An aspartate, set beside a proline in a loop, is the most distinctive residue of this site on a flagellar FlbD family protein from Actinomycetota. The binder is an antibody Fv. Every structure and binding outcome described here is computed rather than measured.

The target, possibly a single domain of the protein: MIMLTRLSGQAFALNSDLIERAEATPDTVVTLVDGTKHVVSESVAEVAQRVKSFRASVLALATDFEADQGGVPSLRLLPSDPAGN

The starting heavy and light chains: VH: EVQLQQSGAELVKAGASVKLSCPASGLTLSKSEIHWVKQRPEQGLEWIGRILPGNGDTKFDPKFQGKATITADTSSNTAYLQLSSLTSEDTAVYYCARKAAGTLQYWGQGTTLTVSS VL: DIQMTQSSSSFSVSLGDRVTITCKATEDLLNAVAWYQQKPGSAPRLLISGASDLETGVPSRFSGSGSGKDYTLSITSLQTEDVATYYCQQYLISSITFGGGTKLEIK

Co-folded model of the target and the binder:
Amino acid sequence: MIMLTRLSGQAFALNSDLIERAEATPDTVVTLVDGTKHVVSESVAEVAQRVKSFRASVLALATDFEADQGGVPSLRLLPSDPAGN
Amino acid sequence: EVQLQQSGAELVKAGASVKLSCPASGLTLSKSEIHWVKQRPEQGLEWIGRILPGNGDTKFDPKFQGKATITADTSSNTAYLQLSSLTSEDTAVYYCARKAAGTLQYWGQGTTLTVSS
Amino acid sequence: DIQMTQSSSSFSVSLGDRVTITCKATEDLLNAVAWYQQKPGSAPRLLISGASDLETGVPSRFSGSGSGKDYTLSITSLQTEDVATYYCQQYLISSITFGGGTKLEIK
């Protein structure tokens, strides 16, 4: 999901996988694969950058899961069971 | 057809506040994004911030946090810029503009603010 | 965050010249670049958006080009009405920034 802003100021979340195209006419219109259109305050370049950033963050999480499987376990001292404190 | 008819020149004492107006015609402010830009004498353009008048949402350049307040009245179709604690650094022309898809397509004629000691 | 640099603050030019004004960004802009013309005593006028898209009513002697971090505005066959200051602007992010401006002066 990426966050976009209507010209009224209302924020909304959009599934970026459903975006077919974005065009400036003169405001930015995001057209979905089903033909639905959203007019947004963000530029075409800003929409593209948010899609890129979202996909990069998903890839970074996948990389962190792979690294954790190869990591050295950390040891922690367990605290004593607190008696009423 | 679209016009941003800014208020006239202002002469204001240092330490005071001023409120500049940007009445719009040929556009509906509640469906528009309005930006404010500062230009000091013989200097470049500086972005101050913007408002989405439909819900009053604002965003500012950090340099203008605490200095500038941006408001709008959708019933009068007018945007406002208020500047506080005026100094000689605030002497400039102030523009309002309507943004579309990242660019500033319609500009007001600018308001000249002079801050006197 | 994104800084825009126009390497020359002024050019001395002659009528009929080809003039090239440059703008460099600190980040790749994905062509989210606009160019403005400002004449003395007037508000800026949008000339070009998307790095190369000429606005309606702008003479065809104006053109824009570039990619990545490096962008140019070109004027072929300079006219008297083209004597002005020119600004680039990034709009890749919502906090827009301008270049410092390039003033054209007749020599």
């Amino acid at each position: 999901m990426i966050m976009l802003t209507r010209l009224s100021g209302q924020a909304f979340a959009l599934n970026s996988d459903l975006i077919e195209r974005a065009e400036a006419t003169p405001d930015t219109v995001v057209t979905l694969v089903d033909g639905t259109k959203h007019v947004v305050s963000e530029s075409v370049a800003e929409v593209a950058q948010r899609v890129k950033s979202f996909r990069a963050s998903v890839l970074a999480l996948a990389t962190d899961f792979e690294a954790d499987q190869g990591g050295v376990p950390s040891l922690r001292l367990l605290p004593s069971d607190p008696a009423g404190n | 057809e679209v016009q941003l008819q800014q208020s006239g020149a202002e002469l204001v004492k240092a330490g005071a506040s001023v409120k500049l107006s940007c009445p719009a015609s040929g556009l509906t402010l509640s469906k528009s994004e309005i930006h404010w830009v500062k230009q000091r004498p013989e200097q470049g353009l500086e972005w101050i911030g913007r408002i989405l008048p439909g819900n009053g949402d604002t965003k500012f350049d950090p340099k203008f946090q605490g200095k500038a307040t941006i408001t709008a009245d959708t019933s009068s179709n007018t945007a406002y810029l208020q500047l506080s604690s005026l100094t000689s650094e605030d002497t400039a022309v102030y523009y309002c503009a309507r943004k579309a898809a990242g660019t500033l397509q319609y500009w007001g004629q600018g308001t000249t603010l002079t801050v006197s000691s | 965050d994104i800084q825009m640099t126009q390497s020359s603050s002024s050019f001395s030019v002659s009528l009929g010249d080809r003039v090239t004004i440059t703008c460099k960004a600190t980040e790749d802009l994905l062509n989210a670049v606009a160019w403005y013309q400002q004449k003395p005593g007037s508000a800026p006028r949008l000339l070009i958006s998307g790095a190369s898209d000429l606005e309606t009513g702008v003479p065809s002697r104006f053109s824009g080009s570039g990619s990545g971090k490096d962008y140019t505005l070109s004027i072929t066959s300079l006219q008297t009405e083209d004597v002005a200051t020119y600004y680039c602007q990034q709009y890749l992010i919502s906090s827009i920034t301008f270049g410092g401006g390039t003033k054209l002066e007749i020599k």

Numbering is sequential along each chain. The aspartate is target D27, and the proline is P26. Each variant is compared with the reference, the best design so far, which is initially the starting Fv.

## Heavy A101R

Heavy A101, in CDR-H3, rests against target A24 and D27. Swapped into the reference, A101R is predicted to impair binding severely. No reliable pose emerges. Arginine could in principle pair with D27, but it probably cannot fit where a methyl group sat.

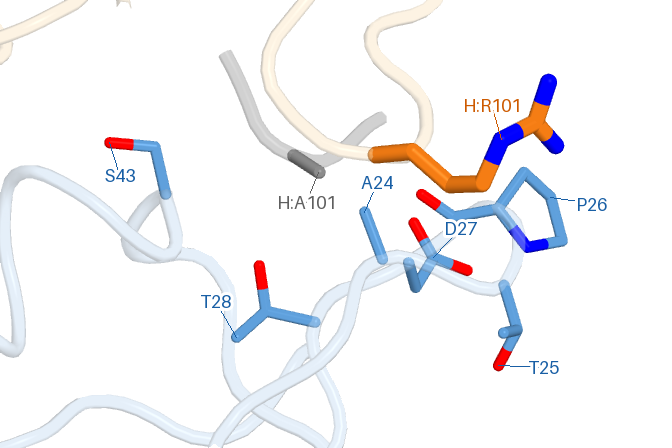
Heavy A101R laid onto the reference pose near A24, P26 and D27, with the old side chain gray, the new one orange and target residues blue. Throughout, dashed lines are the polar contacts of just the one model drawn; the description keeps to bonds found in a majority of the models.

## Heavy L52S

Heavy L52, in CDR-H2, lies against target G9. The prediction for L52S is that binding deteriorates sharply. The variant has no dependable placement on the target. Glycine leaves its backbone open to a covering side chain, and serine is probably too small and polar to provide that cover.

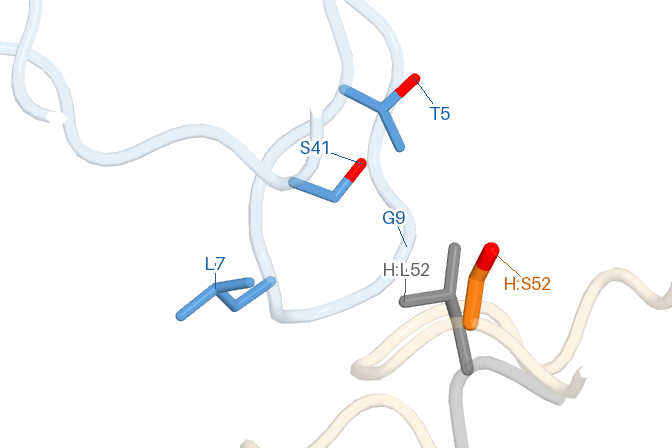
Heavy L52S laid onto the reference pose near target T5, L7, G9 and S41.

## Heavy G54N

Heavy G54, also in CDR-H2, only grazes target S8. Once G54N is introduced, the modelled interaction weakens. The pose becomes uncertain. The loop may need glycine's backbone freedom, or there may be little room beside S8.

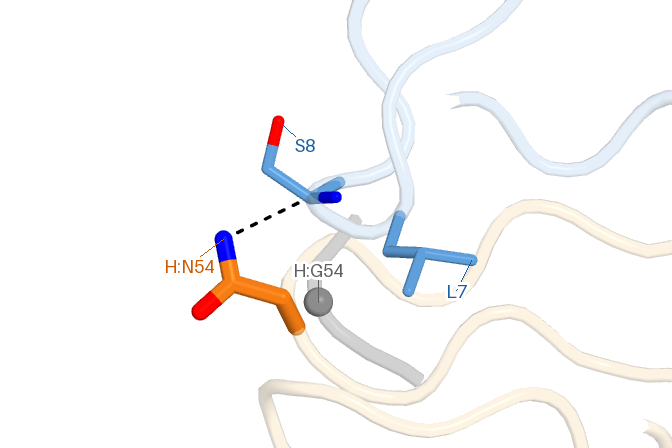
Heavy G54N beside target L7 and S8.

## Heavy S32D

Heavy S32, in CDR-H1, makes marginal contact with target L7. In this model, S32D appears to leave the binder far worse at binding. No trustworthy complex forms. A charge near a leucine may be costly, though so faint a contact hardly explains the loss.

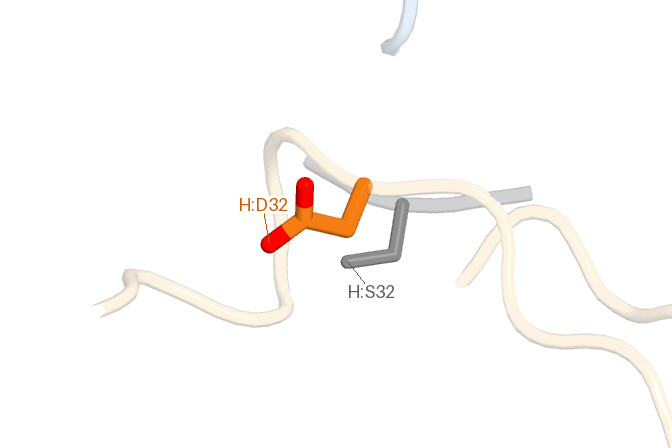
Heavy S32D, with no target residue close enough to be drawn.

## Light I93V

Light I93, in CDR-L3, brushes target E46. Per the model, binding after I93V moves neither up nor down to any clear degree, and the mutation is not kept. Valine brushes E46 just as lightly, which suggests that isoleucine's extra carbon contributes little.

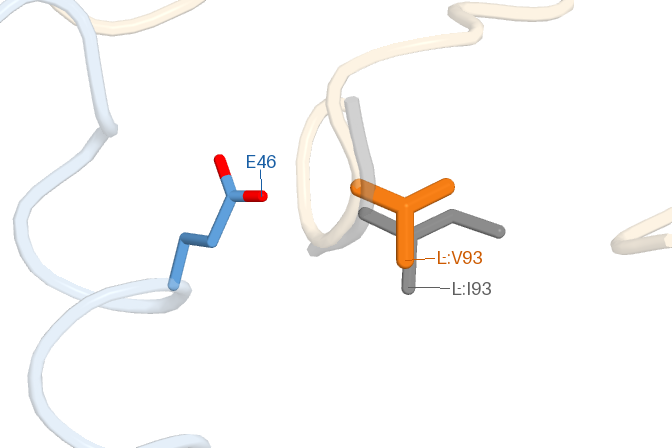
Light I93V beside target E46.

## Light I93T

The same isoleucine, at the fringe of target E46, now becomes threonine. I93T boosts predicted binding, and this variant becomes the reference. T93 still only skims E46, while heavy A100 gains contact with D27. Threonine resembles valine in shape, so its hydroxyl may be what suits this acidic neighborhood, although no hydrogen bond from it appears.

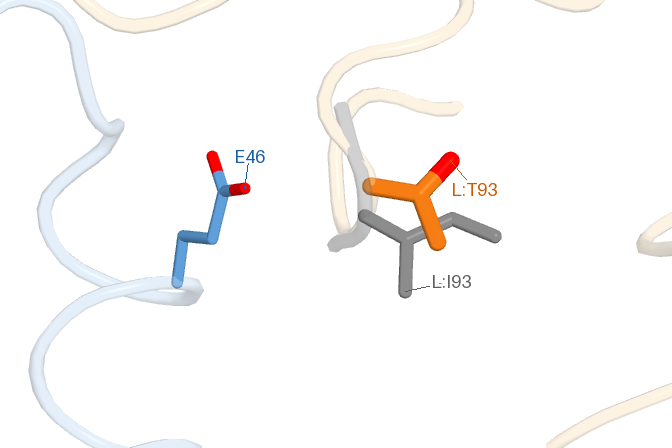
Light I93T beside target E46.

## Light A32I

Light A32, in CDR-L1, just reaches A45 on a target helix. For A32I, the computed result is that binding deteriorates badly. The model cannot settle on a pose. A branched side chain probably crowds a gap that accommodates alanine.

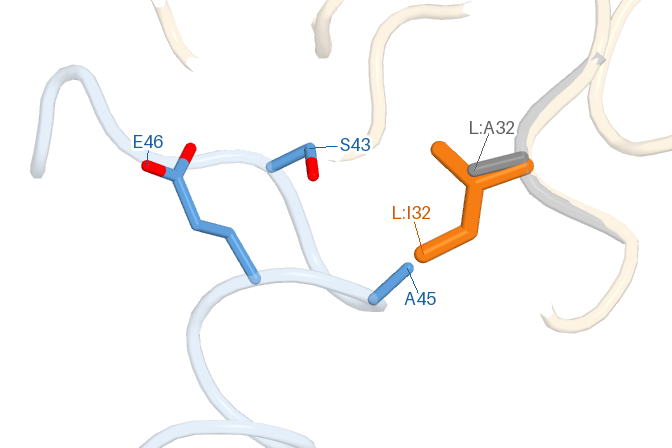
Light A32I laid onto the reference pose near target S43, A45 and E46.

## Light A32F

Here light A32, with its slight touch on target A45, gives way to an aromatic ring. With A32F, the predicted interaction weakens greatly. Again there is no reliable pose. Since a flat side chain fares as poorly as a branched one, volume is the likely obstacle.

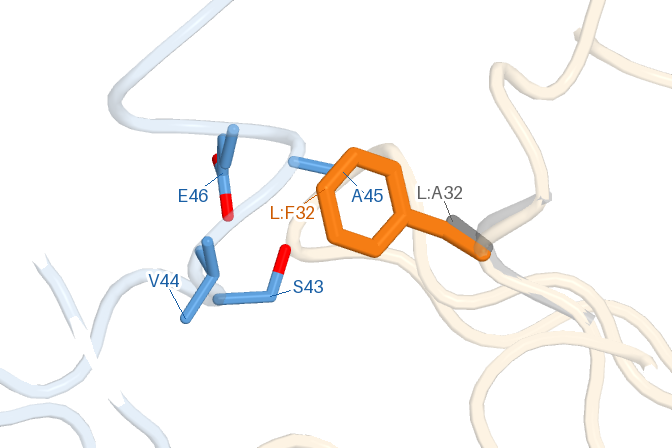
Light A32F laid onto the reference pose near target S43, V44, A45 and E46.

## Light L92H

Light L92, in CDR-L3, sits against target A45. L92H appears to leave the modelled binder much worse at binding. Histidine contacts Q49 instead, one helical turn along. That apparently does not replace the nonpolar fit between leucine and the methyl group of A45.

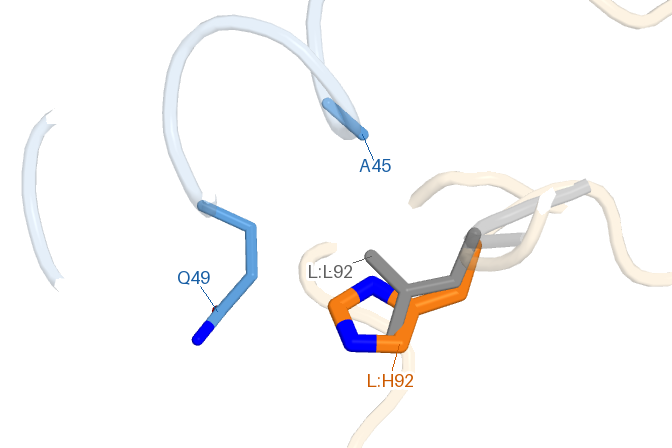
Light L92H near target A45 and Q49.

## Heavy N55D

Heavy N55, in CDR-H2, makes a backbone-to-backbone hydrogen bond with target S8, lies against G9 and hydrogen-bonds to the G9 backbone. After N55D, computed binding moves downward. Aspartate keeps the S8 bond and the packing, and heavy L52 gains contact with L7, but the bond to G9 disappears. The likely cause is that asparagine's amide can donate a hydrogen bond, whereas a carboxylate cannot.

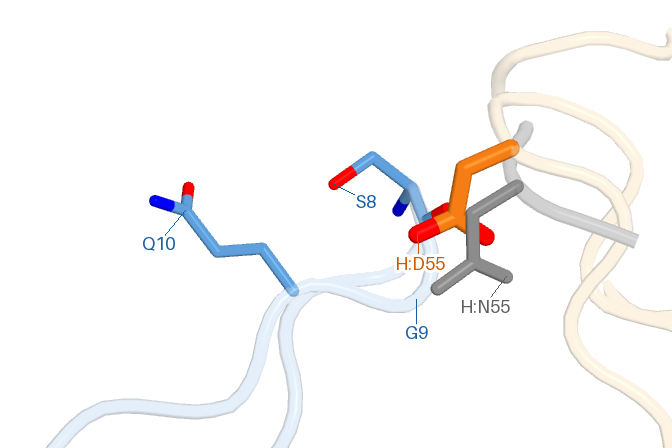
Heavy N55D near target S8, G9 and Q10.

## Heavy L52F

Heavy L52, which packs against target G9, is exchanged for phenylalanine. Swapped into the reference, L52F is predicted to boost binding, and it is carried forward alongside light I93T. The ring spreads across T5, L7, S8, G9 and S41. From serine through leucine to phenylalanine, the trend suggests that this patch rewards broad nonpolar cover.

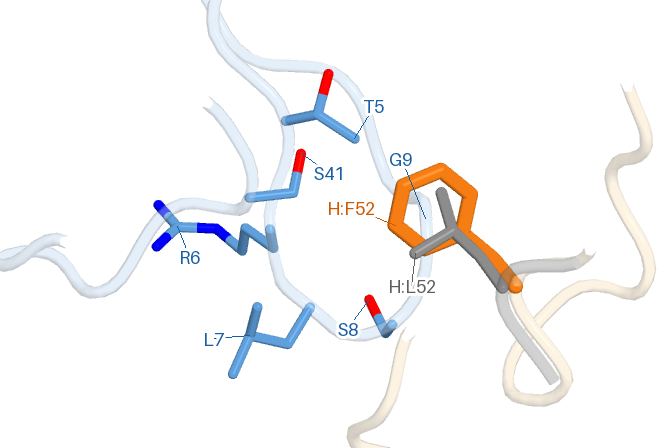
Heavy L52F among target T5, L7, S8, G9 and S41.

## Light T93S

Light T93 lies at the edge of target E46. The prediction for T93S is that binding holds roughly steady, so threonine stays. Serine makes the same faint contact. Taken with the isoleucine and valine results, this suggests that a hydroxyl matters more here than branching.

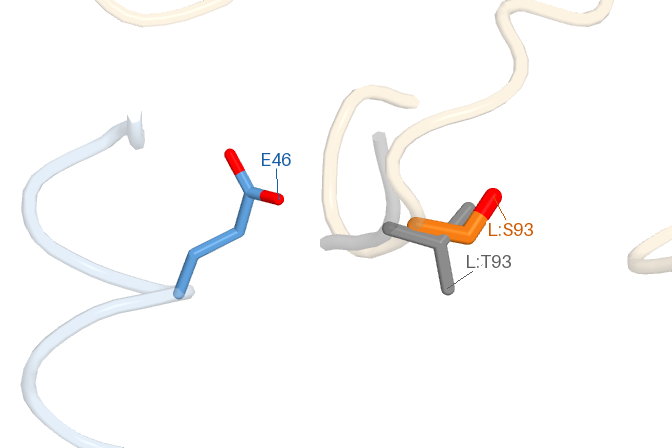
Light T93S beside target E46.

## Light A32Y

Light A32, in slight contact with target A45, is now replaced by tyrosine. Once A32Y is introduced, the computed interaction weakens markedly. Tyrosine does pack against A45, but light L92 loses that contact and light Y91 no longer packs against S43. The ring seems to gain its place at the expense of CDR-L3, consistent with the crowding inferred for isoleucine and phenylalanine.

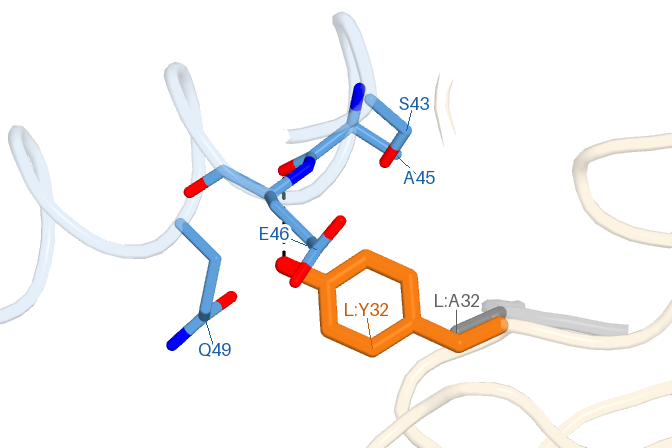
Light A32Y near target S43, A45, E46 and Q49, with the old binder laid onto the new pose.

## Heavy Q105L

Heavy Q105, in CDR-H3, scarcely meets target P26. In this model, Q105L appears to leave the binder better at binding, and it joins the reference. Leucine packs against P26, while heavy A100 gives up its contact with D27. Proline's hydrocarbon ring probably suits a nonpolar partner better than an amide.

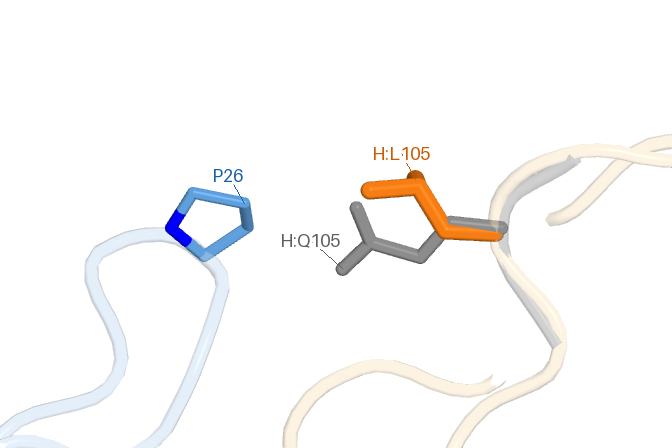
Heavy Q105L beside target P26.

## Light Y91Q

Light Y91, in CDR-L3, packs against target S43 and shares a backbone hydrogen bond with it. Per the model, binding after Y91Q moves neither up nor down appreciably, and tyrosine is retained. Glutamine loses the packing but preserves the bond, so the ring seems to add little.

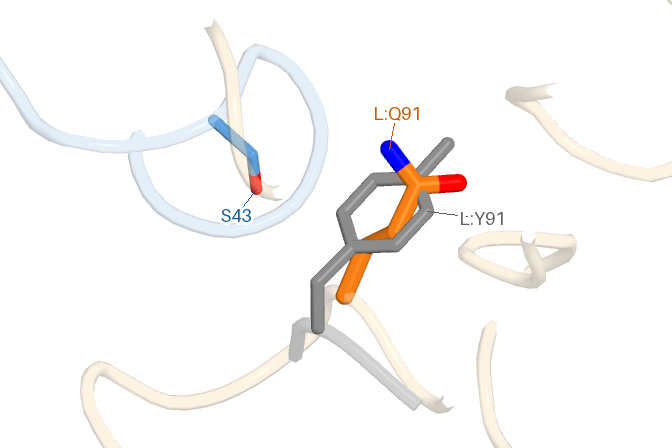
Light Y91Q beside target S43.

## Heavy R98E

Heavy R98, in CDR-H3, forms a salt bridge with target D27. Swapped into the reference, R98E drastically impairs predicted binding. No credible pose remains. Reversing the charge presumably replaces attraction with repulsion between two carboxylates.

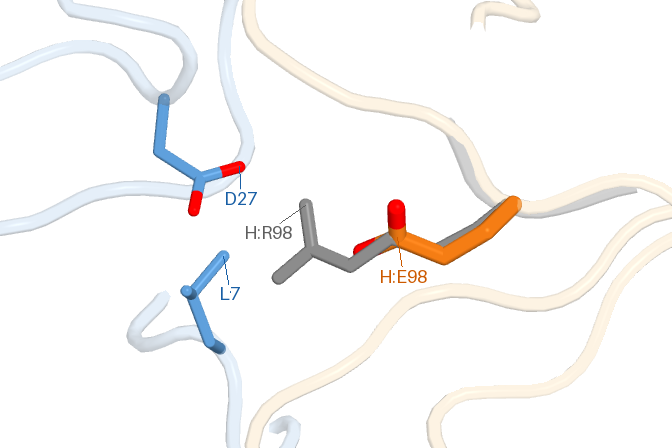
Heavy R98E laid onto the reference pose near target L7 and D27.

## Light Y91L

Light Y91, with its packing and backbone bond to target S43, now becomes leucine. For Y91L, modelled binding holds about steady, and the reference is unchanged. The packing goes, the S43 bond survives, and light S94 gains a backbone hydrogen bond with E46. As with glutamine, the main chain appears to matter more than the side chain.

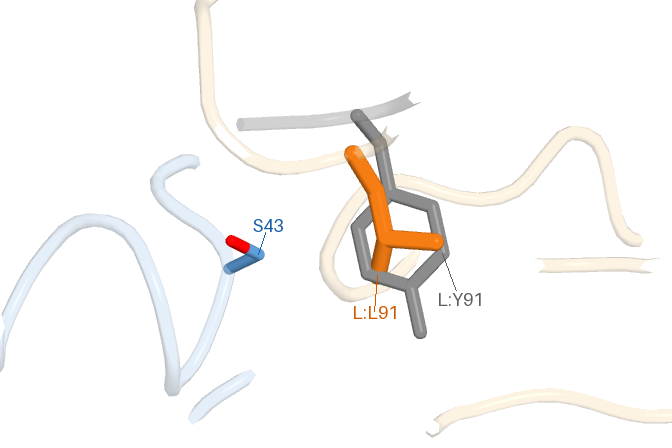
Light Y91L beside target S43.

## What the target wants

The best design combines light I93T, heavy L52F and heavy Q105L. It has a confidently modelled interface and is predicted to bind far better than the starting Fv.

Its sequences: VH: EVQLQQSGAELVKAGASVKLSCPASGLTLSKSEIHWVKQRPEQGLEWIGRIFPGNGDTKFDPKFQGKATITADTSSNTAYLQLSSLTSEDTAVYYCARKAAGTLLYWGQGTTLTVSS VL: DIQMTQSSSSFSVSLGDRVTITCKATEDLLNAVAWYQQKPGSAPRLLISGASDLETGVPSRFSGSGSGKDYTLSITSLQTEDVATYYCQQYLTSSITFGGGTKLEIK

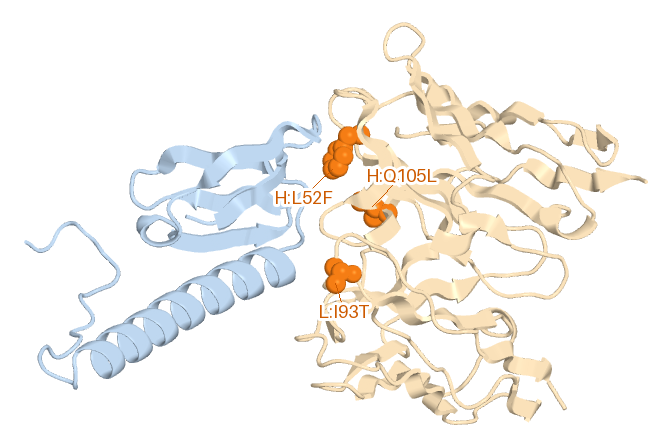
The final complex, with the target pale blue, the binder pale orange and the side chains that differ from the start as orange spheres.

Around target P26 and D27, the predictions favor arginine at heavy 98 for the salt bridge, a nonpolar side chain such as leucine at heavy 105, and a small residue at heavy 101. Over the stretch from T5 to G9, they favor a broad aromatic ring at heavy 52, a hydrogen-bond donor such as asparagine at heavy 55, and glycine at heavy 54.

At the target helix, they favor leucine at light 92 against A45, alanine at light 32, and a small hydroxyl-bearing residue at light 93 near E46. Light 91 tolerates tyrosine, glutamine or leucine, each of which keeps the backbone bond to S43.

The changes to avoid, by these predictions, are added bulk at light 32 or heavy 101, acidic residues at heavy 32, 55 or 98, histidine at light 92, and the loss of nonpolar cover over G9.